Interviewer: The target is a SnoaL-like protein from an unclassified Paraburkholderia: MEKDSTFDQLLSKQALHELVTLYGRAADRGDAGLFASAYHPDATVVSGSYTGPASEFVDLAIGWVRAKVRTYHQFSNELFAVRGDEAIGECYCLCVATQLIDGVPMDNLSGGRYLDRFERRNGIWKFSHRTFVLDWVIEQPSNSKKYPGPRGDWAPHDLVYQHWAAFSNIHGEGNE

The starting nanobody, numbered sequentially like the target, is: EVQLVESGGGLVQAGGSLRLSCVASGITGDLRGMAWYRQPPGNERDWVATIGKKTAIYADSVKGRFTVSRDNAKNTLYLQMNSLEPEDTATYYCWDLYRDIWGQGTLVTVSS

Co-folded model of the target and the binder:
């Protein structure tokens, strides 16, 4: 595929979209391998009080999310610009993080944006930099315990993992 | 088969200290992010600390009292617990973030 062709632009933007989407799953399932796979080895992150290598951020972030009752990330409003093997992007994020505060389950609902740089290396797009910008927060007591049904869980136990098993080669479940 | 084995638990008086170890065996490649969790009697498993390559983060309840460290040459994770309180009584588990493997746990009992 010739770089910067119309077709390469479309395929690249689709790959960037799926990268952003899988990042949300990795965070919400506490899936360390998937989360790490989103970044190039030398990538950097700015998020909250953290500034530094993505490799260290992944370990800390997985620890943080696994300490919660749950997290839930929704991404939207994506814009990408692709030039050769480099790209930038932005997306909006709505996130719920539920934690116990003095024994009370509290939902932290936040809105923010990710400001991203990407690189294609050996034909594969990954993050080279990711900045999170917080726009607003609402905190309120959680009442989701009242509702029955299947619940989200951590990797590998969440229903999403068996859901994709029929199409096991689509989202990075490599055999080798 | 990768296995994690915790040790160093026991009975200690409030204000005392313990050092827990978690030894990983059957490892092919380097250990990456690792964590400590604990399960108080009759309660759910709670996060204690996570350590990446260099940086550690801690639950608020243990900050300043507990320190996690690692010795990669020995594939061993440590938890130094100081100023222990009865509320720290729990079975302590280590967890390999990437392999999703838990140890069998080591019991820490802190008496008043």
């Amino acid at each position: 595929m010739e770089k910067d062709s119309t077709f390469d632009q479309l395929l690249s933007k689709q790959a960037l979209h799926e990268l952003v989407t899988l990042y949300g799953r990795a965070a919400d399932r506490g899936d360390a391998g998937l989360f790490a796979s989103a970044y190039h080895p030398d990538a950097t992150v700015v998020s909250g009080s953290y500034t530094g290598p993505a490799s260290e951020f992944v370990d800390l972030a997985i620890g943080w999310v696994r300490a919660k009752v749950r997290t839930y990330h929704q991404f939207s409003n994506e814009l990408f610009a692709v030039r050769g093997d480099e790209a930038i992007g932005e997306c909006y994020c709505l996130c719920v993080a539920t934690q116990l505060i003095d024994g009370v389950p509290m939902d932290n609902l936040s809105g923010g944006r990710y400001l991203d740089r990407f690189e294609r290396r050996n034909g594969i797009w990954k993050f080279s930099h990711r900045t999170f910008v917080l726009d607003w927060v609402i905190e309120q007591p959680s009442n989701s315990k009242k509702y029955p049904g299947p619940r989200g869980d951590w990797a590998p136990h969440d229903l999403v993992y068996q859901h994709w098993a029929a199409f096991s080669n689509i989202h990075g479940e490599g055999n080798e | 088969e990768v296995q994690l084995v915790e040790s160093g638990g026991g009975l200690v008086q409030a204000g005392g200290s313990l050092r827990l170890s978690c030894v990983a065996s059957g490892i092919t490649g380097d250990l990456r992010g690792m964590a400590w969790y604990r399960q108080p009697p009759g309660n759910e498993r709670d996060w204690v600390a996570t350590i990446g390559k260099k940086t550690a983060i801690y639950a608020d309840s243990v900050k300043g009292r507990f320190t996690v460290s690692r010795d990669n040459a020995k594939n061993t994770l440590y938890l130094q617990m100081n100023s222990l309180e009865p509320e720290d009584t729990a079975t302590y588990y280590c967890w390999d973030l990437y392999r999703d493997i838990w140890g069998q746990g080591t019991l820490v009992t802190v008496s008043s």

All structures and binding outcomes here are predictions from modelled complexes, not measurements.

How does the binder fare with G33E in CDR1 plus G52Y and T55H in CDR2?

Designer: It scores below the starting design, which remains the current lead. Originally, binder G33 makes a backbone hydrogen bond to target D59, G52 grazes target E56 and D59, and T55 hydrogen-bonds to E56 while resting against it and L60. The variant has no reliable pose. Glutamate may repel D59, or the larger side chains may not fit.

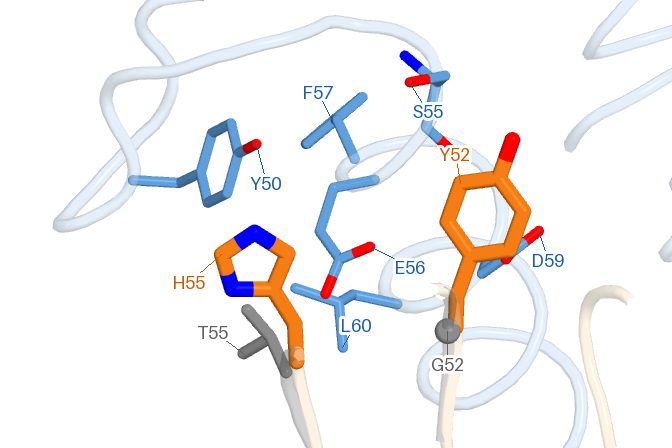
Binder T55H and G52Y are overlaid on the earlier pose, with old side chains gray, new ones orange, and target residues including E56, D59 and L60 blue. Throughout, dashed lines are the polar contacts of just the one model drawn; the text goes by what most predictions agree on, which may be fewer bonds.

Interviewer: What about T55S alone?

Designer: The modelled interaction gets stronger, and this becomes the current lead. Serine keeps both hydrogen bonds to target E56 but gives up threonine's packing. Meanwhile, binder R32 gains a salt bridge to target D59 and a hydrogen bond to the backbone of the target's own S55. Removing a methyl group may let the loops settle differently.

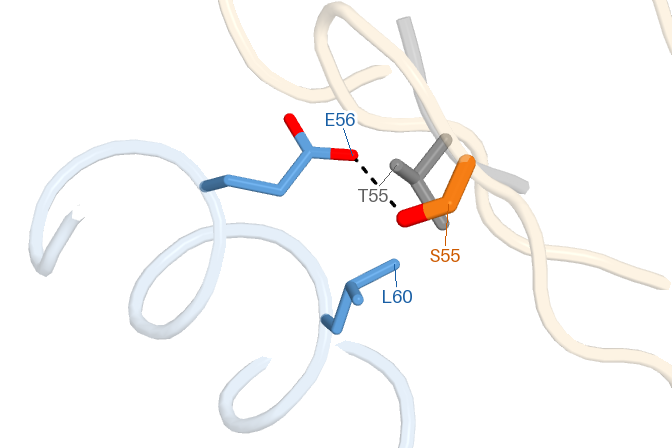
Binder T55S is shown beside target E56 and L60.

Interviewer: What happens with S55Y, together with L97Q and Y98W in CDR3?

Designer: That variant is superior by the score, so all three carry forward. Binder Y55 lies against target Y50, E56 and L60, keeping the backbone bond to E56. Q97 retains leucine's contact with target I62 and trades packing against D59 for a hydrogen bond to its backbone. W98 covers target A32, G33 and A36, though here it lacks tyrosine's hydrogen bond to D59. Such small residues plausibly leave room for a broad ring, but no single mutation can take the credit.

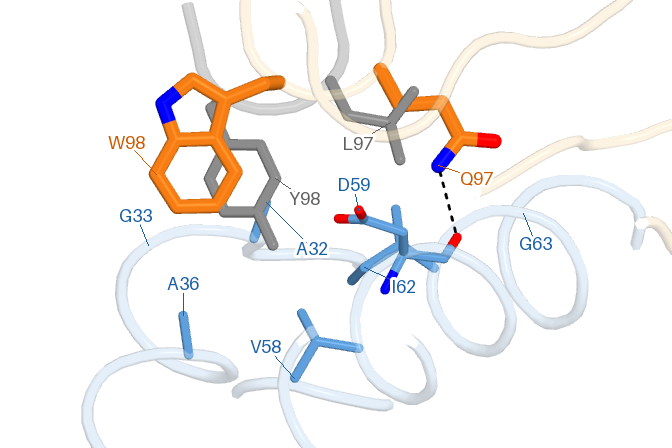
Binder Y98W and L97Q appear with target residues including A32, G33, A36, D59 and I62.

Interviewer: And D100S, also in CDR3?

Designer: It scores far below the current lead, so D100 stays. That aspartate forms a salt bridge with target R66, and with serine the model cannot place the binder confidently. Since nothing else changes, I infer that the charge pair is an important anchor.

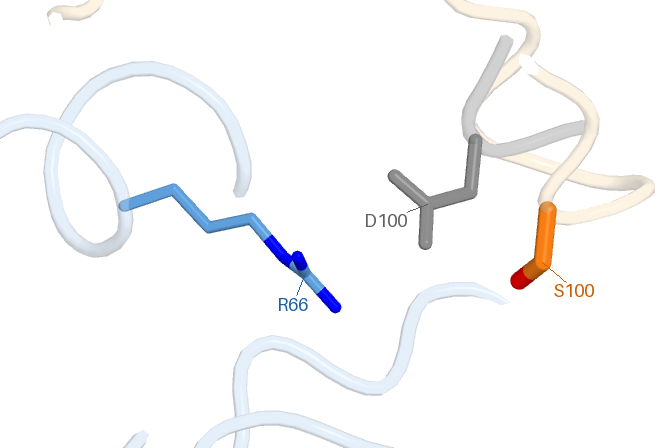
Binder D100S is shown with target R66.

Interviewer: What does G33Y do in CDR1?

Designer: The binder is much less likely to bind, by the model, and glycine stays. Binder G33 comes close enough to target D59 to hydrogen-bond through its backbone. No dependable pose emerges with tyrosine, perhaps because the ring blocks that approach.

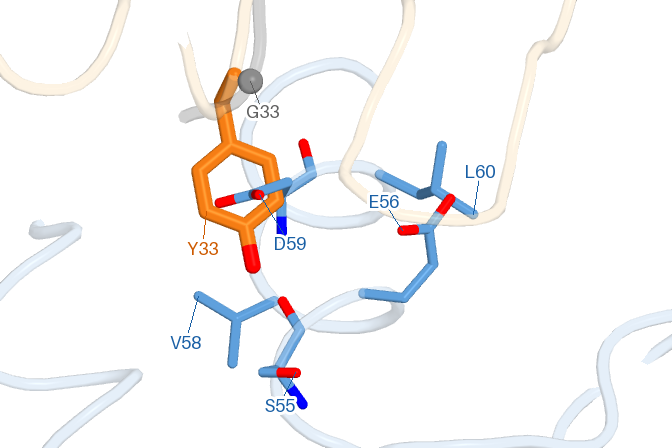
Binder G33Y is overlaid on the earlier pose near target S55, E56, V58, D59 and L60.

Interviewer: How about G52A in CDR2?

Designer: The modelled interface improves, and A52 joins the current lead. Glycine only brushes target E56, D59 and L60, whereas alanine packs against all three. Its methyl group seems to fill a small gap beside the target helix.

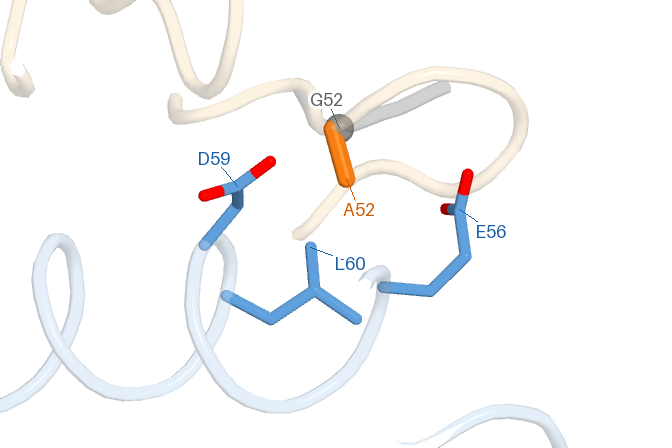
Binder G52A is shown against target E56, D59 and L60.

Interviewer: What comes of K53P and Y55E in CDR2 with Q97P in CDR3?

Designer: The variant is far inferior by the score and is dropped. In the current lead, binder K53 and Y55 make backbone hydrogen bonds to target E56, and Q97 contacts target D59 and I62. The new placement is too uncertain to interpret. Proline removes a backbone hydrogen-bond donor and constrains a loop, while glutamate could repel E56, so any of the three might contribute.

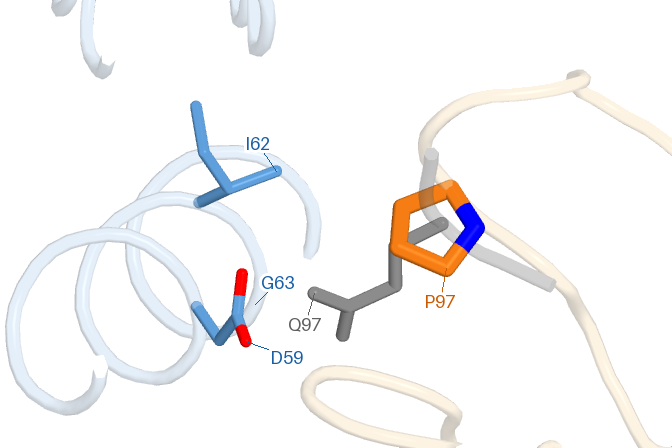
Binder Q97P is overlaid on the earlier pose beside target D59, I62 and G63.

Interviewer: Suppose position 55 returns to serine, with Y55S?

Designer: The score is essentially unchanged, and the current lead keeps Y55. Serine loses the ring's packing against target Y50, E56 and L60, but keeps the backbone bond to E56 and adds another hydrogen bond to it. The two arrangements appear to be worth about the same.

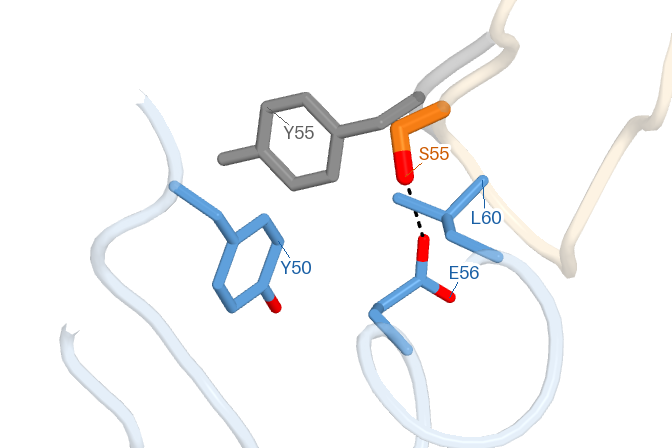
Binder Y55S appears with target Y50, E56 and L60.

Interviewer: What about R32F in CDR1, with K53R and A56L in CDR2?

Designer: That scores far below the current lead, and none is kept. Beforehand, binder R32 packs against target D59 and forms a salt bridge with it, K53 bonds to target E56 through its backbone, and A56 just reaches target L60. The model finds no convincing arrangement for the variant. Lost charge pairing or added bulk could be responsible, but the effects cannot be separated.

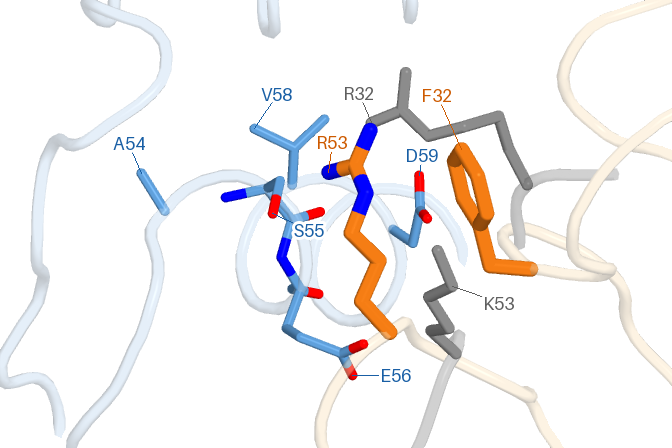
Binder R32F and K53R are overlaid on the earlier pose near target A54, S55, E56, V58 and D59.

Interviewer: How does W95Y in CDR3 fare?

Designer: The modelled interaction gets weaker, so the current lead is unchanged. Tryptophan packs against target R66, while tyrosine hydrogen-bonds to it instead. Binder framework residue Y37 also loses its hydrogen bond to the R66 backbone, and binder Y55 loses its packing with target L60. In this setting, the new bond apparently does not repay those losses.

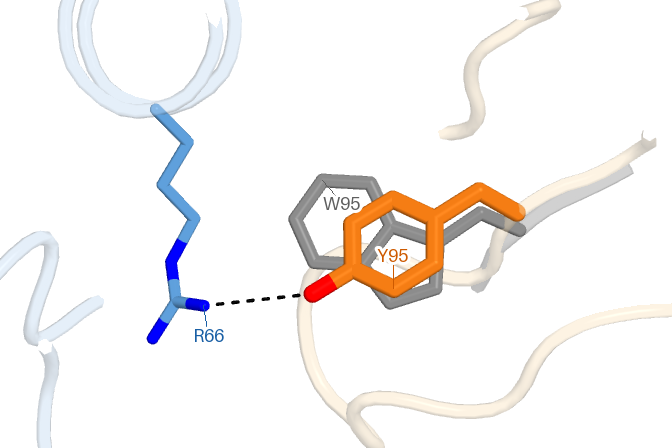
Binder W95Y is shown next to target R66.

Interviewer: And R32K, Y55S and W95Y together?

Designer: This variant scores above the current lead and replaces it. Binder K32 only skims target D59, giving up arginine's salt bridge, and S55 again trades packing for a hydrogen bond to target E56. Y95 now both packs against target R66 and hydrogen-bonds to it, although the bond from binder Y37 is again lost. Binder D100 gains packing with target P156 and a hydrogen bond to H157, both in a loop.

Alone, Y55S is neutral and W95Y is unfavorable, and there is no R32K-only variant to compare. The combination may seat CDR3 better, but I cannot assign the gain to one mutation.

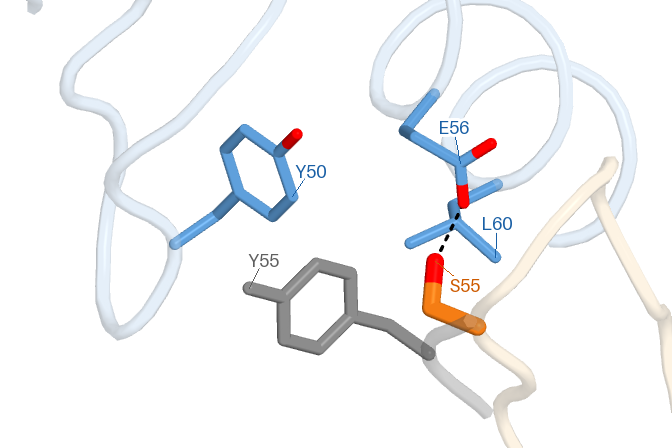
Binder Y55S is shown near target Y50, E56 and L60.

Interviewer: What is the effect of T50D in CDR2?

Designer: The modelled interface deteriorates sharply, so T50 stays. Threonine rests on target G63, whereas aspartate hydrogen-bonds to target W64 and the binder shifts. Binder S55 picks up packing with target Y50 and E56, and binder I57 with target S49. However, binder G33 loses its backbone bond to target D59, A52 stops packing against D59, and framework W47 comes away from target A67. A charge is probably hard to accommodate where threonine fits closely against the helix.

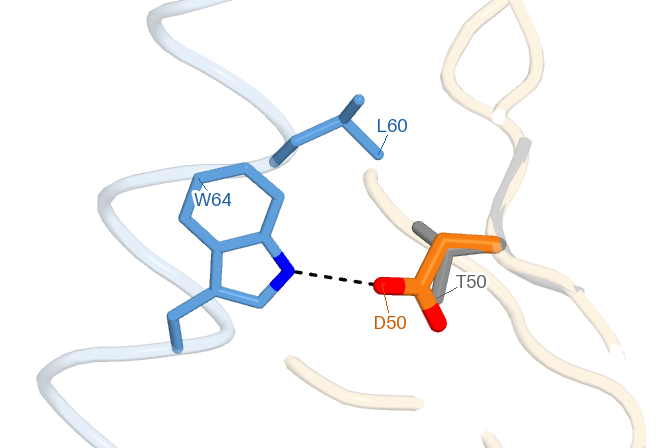
Binder T50D appears with target L60 and W64, with the old binder overlaid on the new pose.

Interviewer: How do the neighboring CDR2 mutations S55Y, A56D and I57S turn out?

Designer: By the model, the variant is much less likely to bind, and it is set aside. In the current lead, binder S55 hydrogen-bonds to target E56, A56 lightly touches target L60, and I57 nestles against L60 and W64. The variant has no trustworthy pose. Because earlier leads tolerate Y55, I suspect the lost hydrophobic side chain at 57 or the new charge at 56, though neither is isolated.

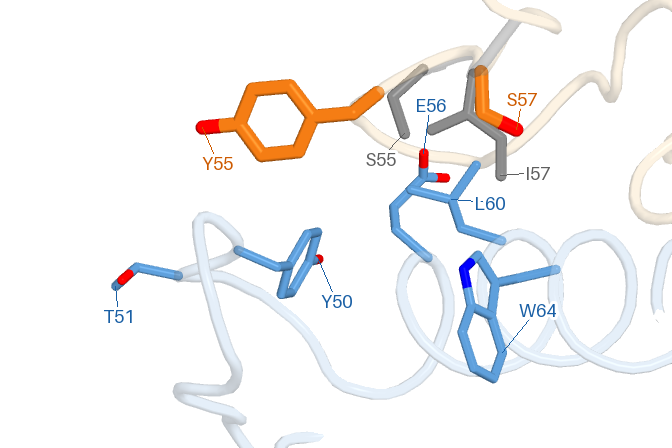
Binder I57S and S55Y are overlaid on the earlier pose near target Y50, T51, E56, L60 and W64.

Interviewer: What about K32R and G33P in CDR1, with Q97L in CDR3?

Designer: The modelled interaction gets much weaker, and the current lead stands. Binder R32 recovers its packing and salt bridge with target D59, but P33 merely presses against D59 where glycine makes a backbone hydrogen bond. L97 packs against target I62 and R66 without glutamine's bond to the D59 backbone. Binder W98 also loses a hydrogen bond to D59 that it has in the current lead. R32 and L97 both occur in earlier leads, so proline, which lacks a backbone NH, is the likeliest cause, though not a proven one.

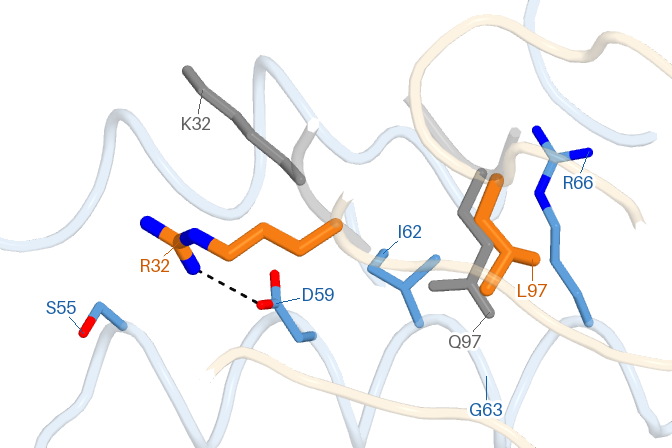
Binder Q97L and K32R are shown with target S55, D59, I62, G63 and R66.

Interviewer: And S55G and I57T in CDR2, with D100N in CDR3?

Designer: The result is far inferior by the score and is not carried forward. With no credible pose, I can only reason from the old contacts. Glycine removes the hydroxyl beside target E56, and threonine offers less hydrophobic surface to target L60 and W64. Asparagine resembles binder D100 in shape, but lacks its charge at the site formed by target R66, P156 and H157. That fits the D100S result, although all three mutations may matter.

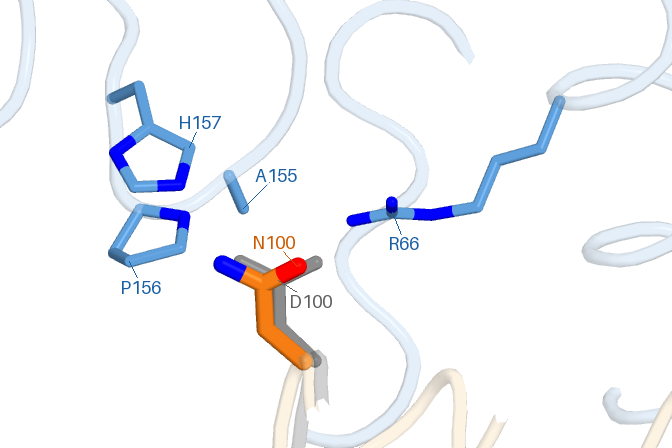
Binder D100N is overlaid on the earlier pose beside target R66, A155, P156 and H157.

Interviewer: Which design is best overall?

Designer: The one carrying R32K, G52A, T55S, W95Y, L97Q and Y98W. It scores far above the start, and its interface is predicted with confidence.

Its sequence is: EVQLVESGGGLVQAGGSLRLSCVASGITGDLKGMAWYRQPPGNERDWVATIAKKSAIYADSVKGRFTVSRDNAKNTLYLQMNSLEPEDTATYYCYDQWRDIWGQGTLVTVSS

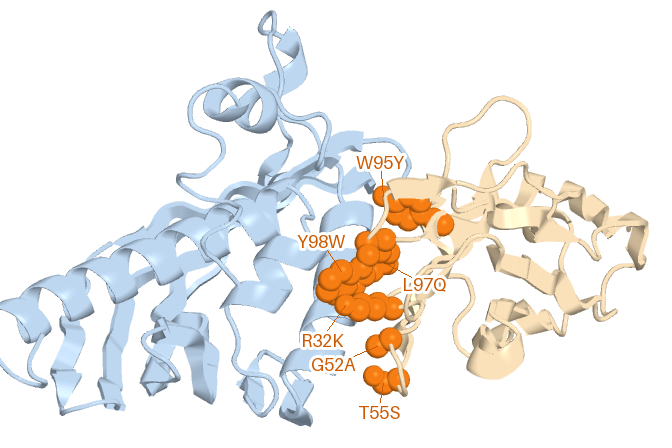
The whole final complex shows the target in pale blue and the binder in pale orange, with side chains that differ from the start as orange spheres.

Interviewer: What does this target want from a binder?

Designer: The predictions favor a close fit along the target's helical stretch from E56 to A67. At the acidic end, they favor hydrogen bonds from the backbone of binder G33 to target D59, and from the backbone of binder residues 53 to 55 to target E56. Alanine suits binder position 52, and either serine or tyrosine can serve at 55.

Further along, they favor uncharged packing: binder I57 against target L60 and W64, T50 against target G63, and W47 against target A67. In CDR3, the preferred design places Q97 by target D59 and I62, and a broad ring at 98 over the target's small A32, G33 and A36. Target R66 is best met by a negative charge at binder position 100 and an aromatic at 95, with the choice of ring depending on the accompanying mutations.

The predictions disfavor bulk, and probably proline, at binder position 33, aspartate at 50, and loss of the charge at 100. More tentatively, they also disfavor a small polar side chain at 57.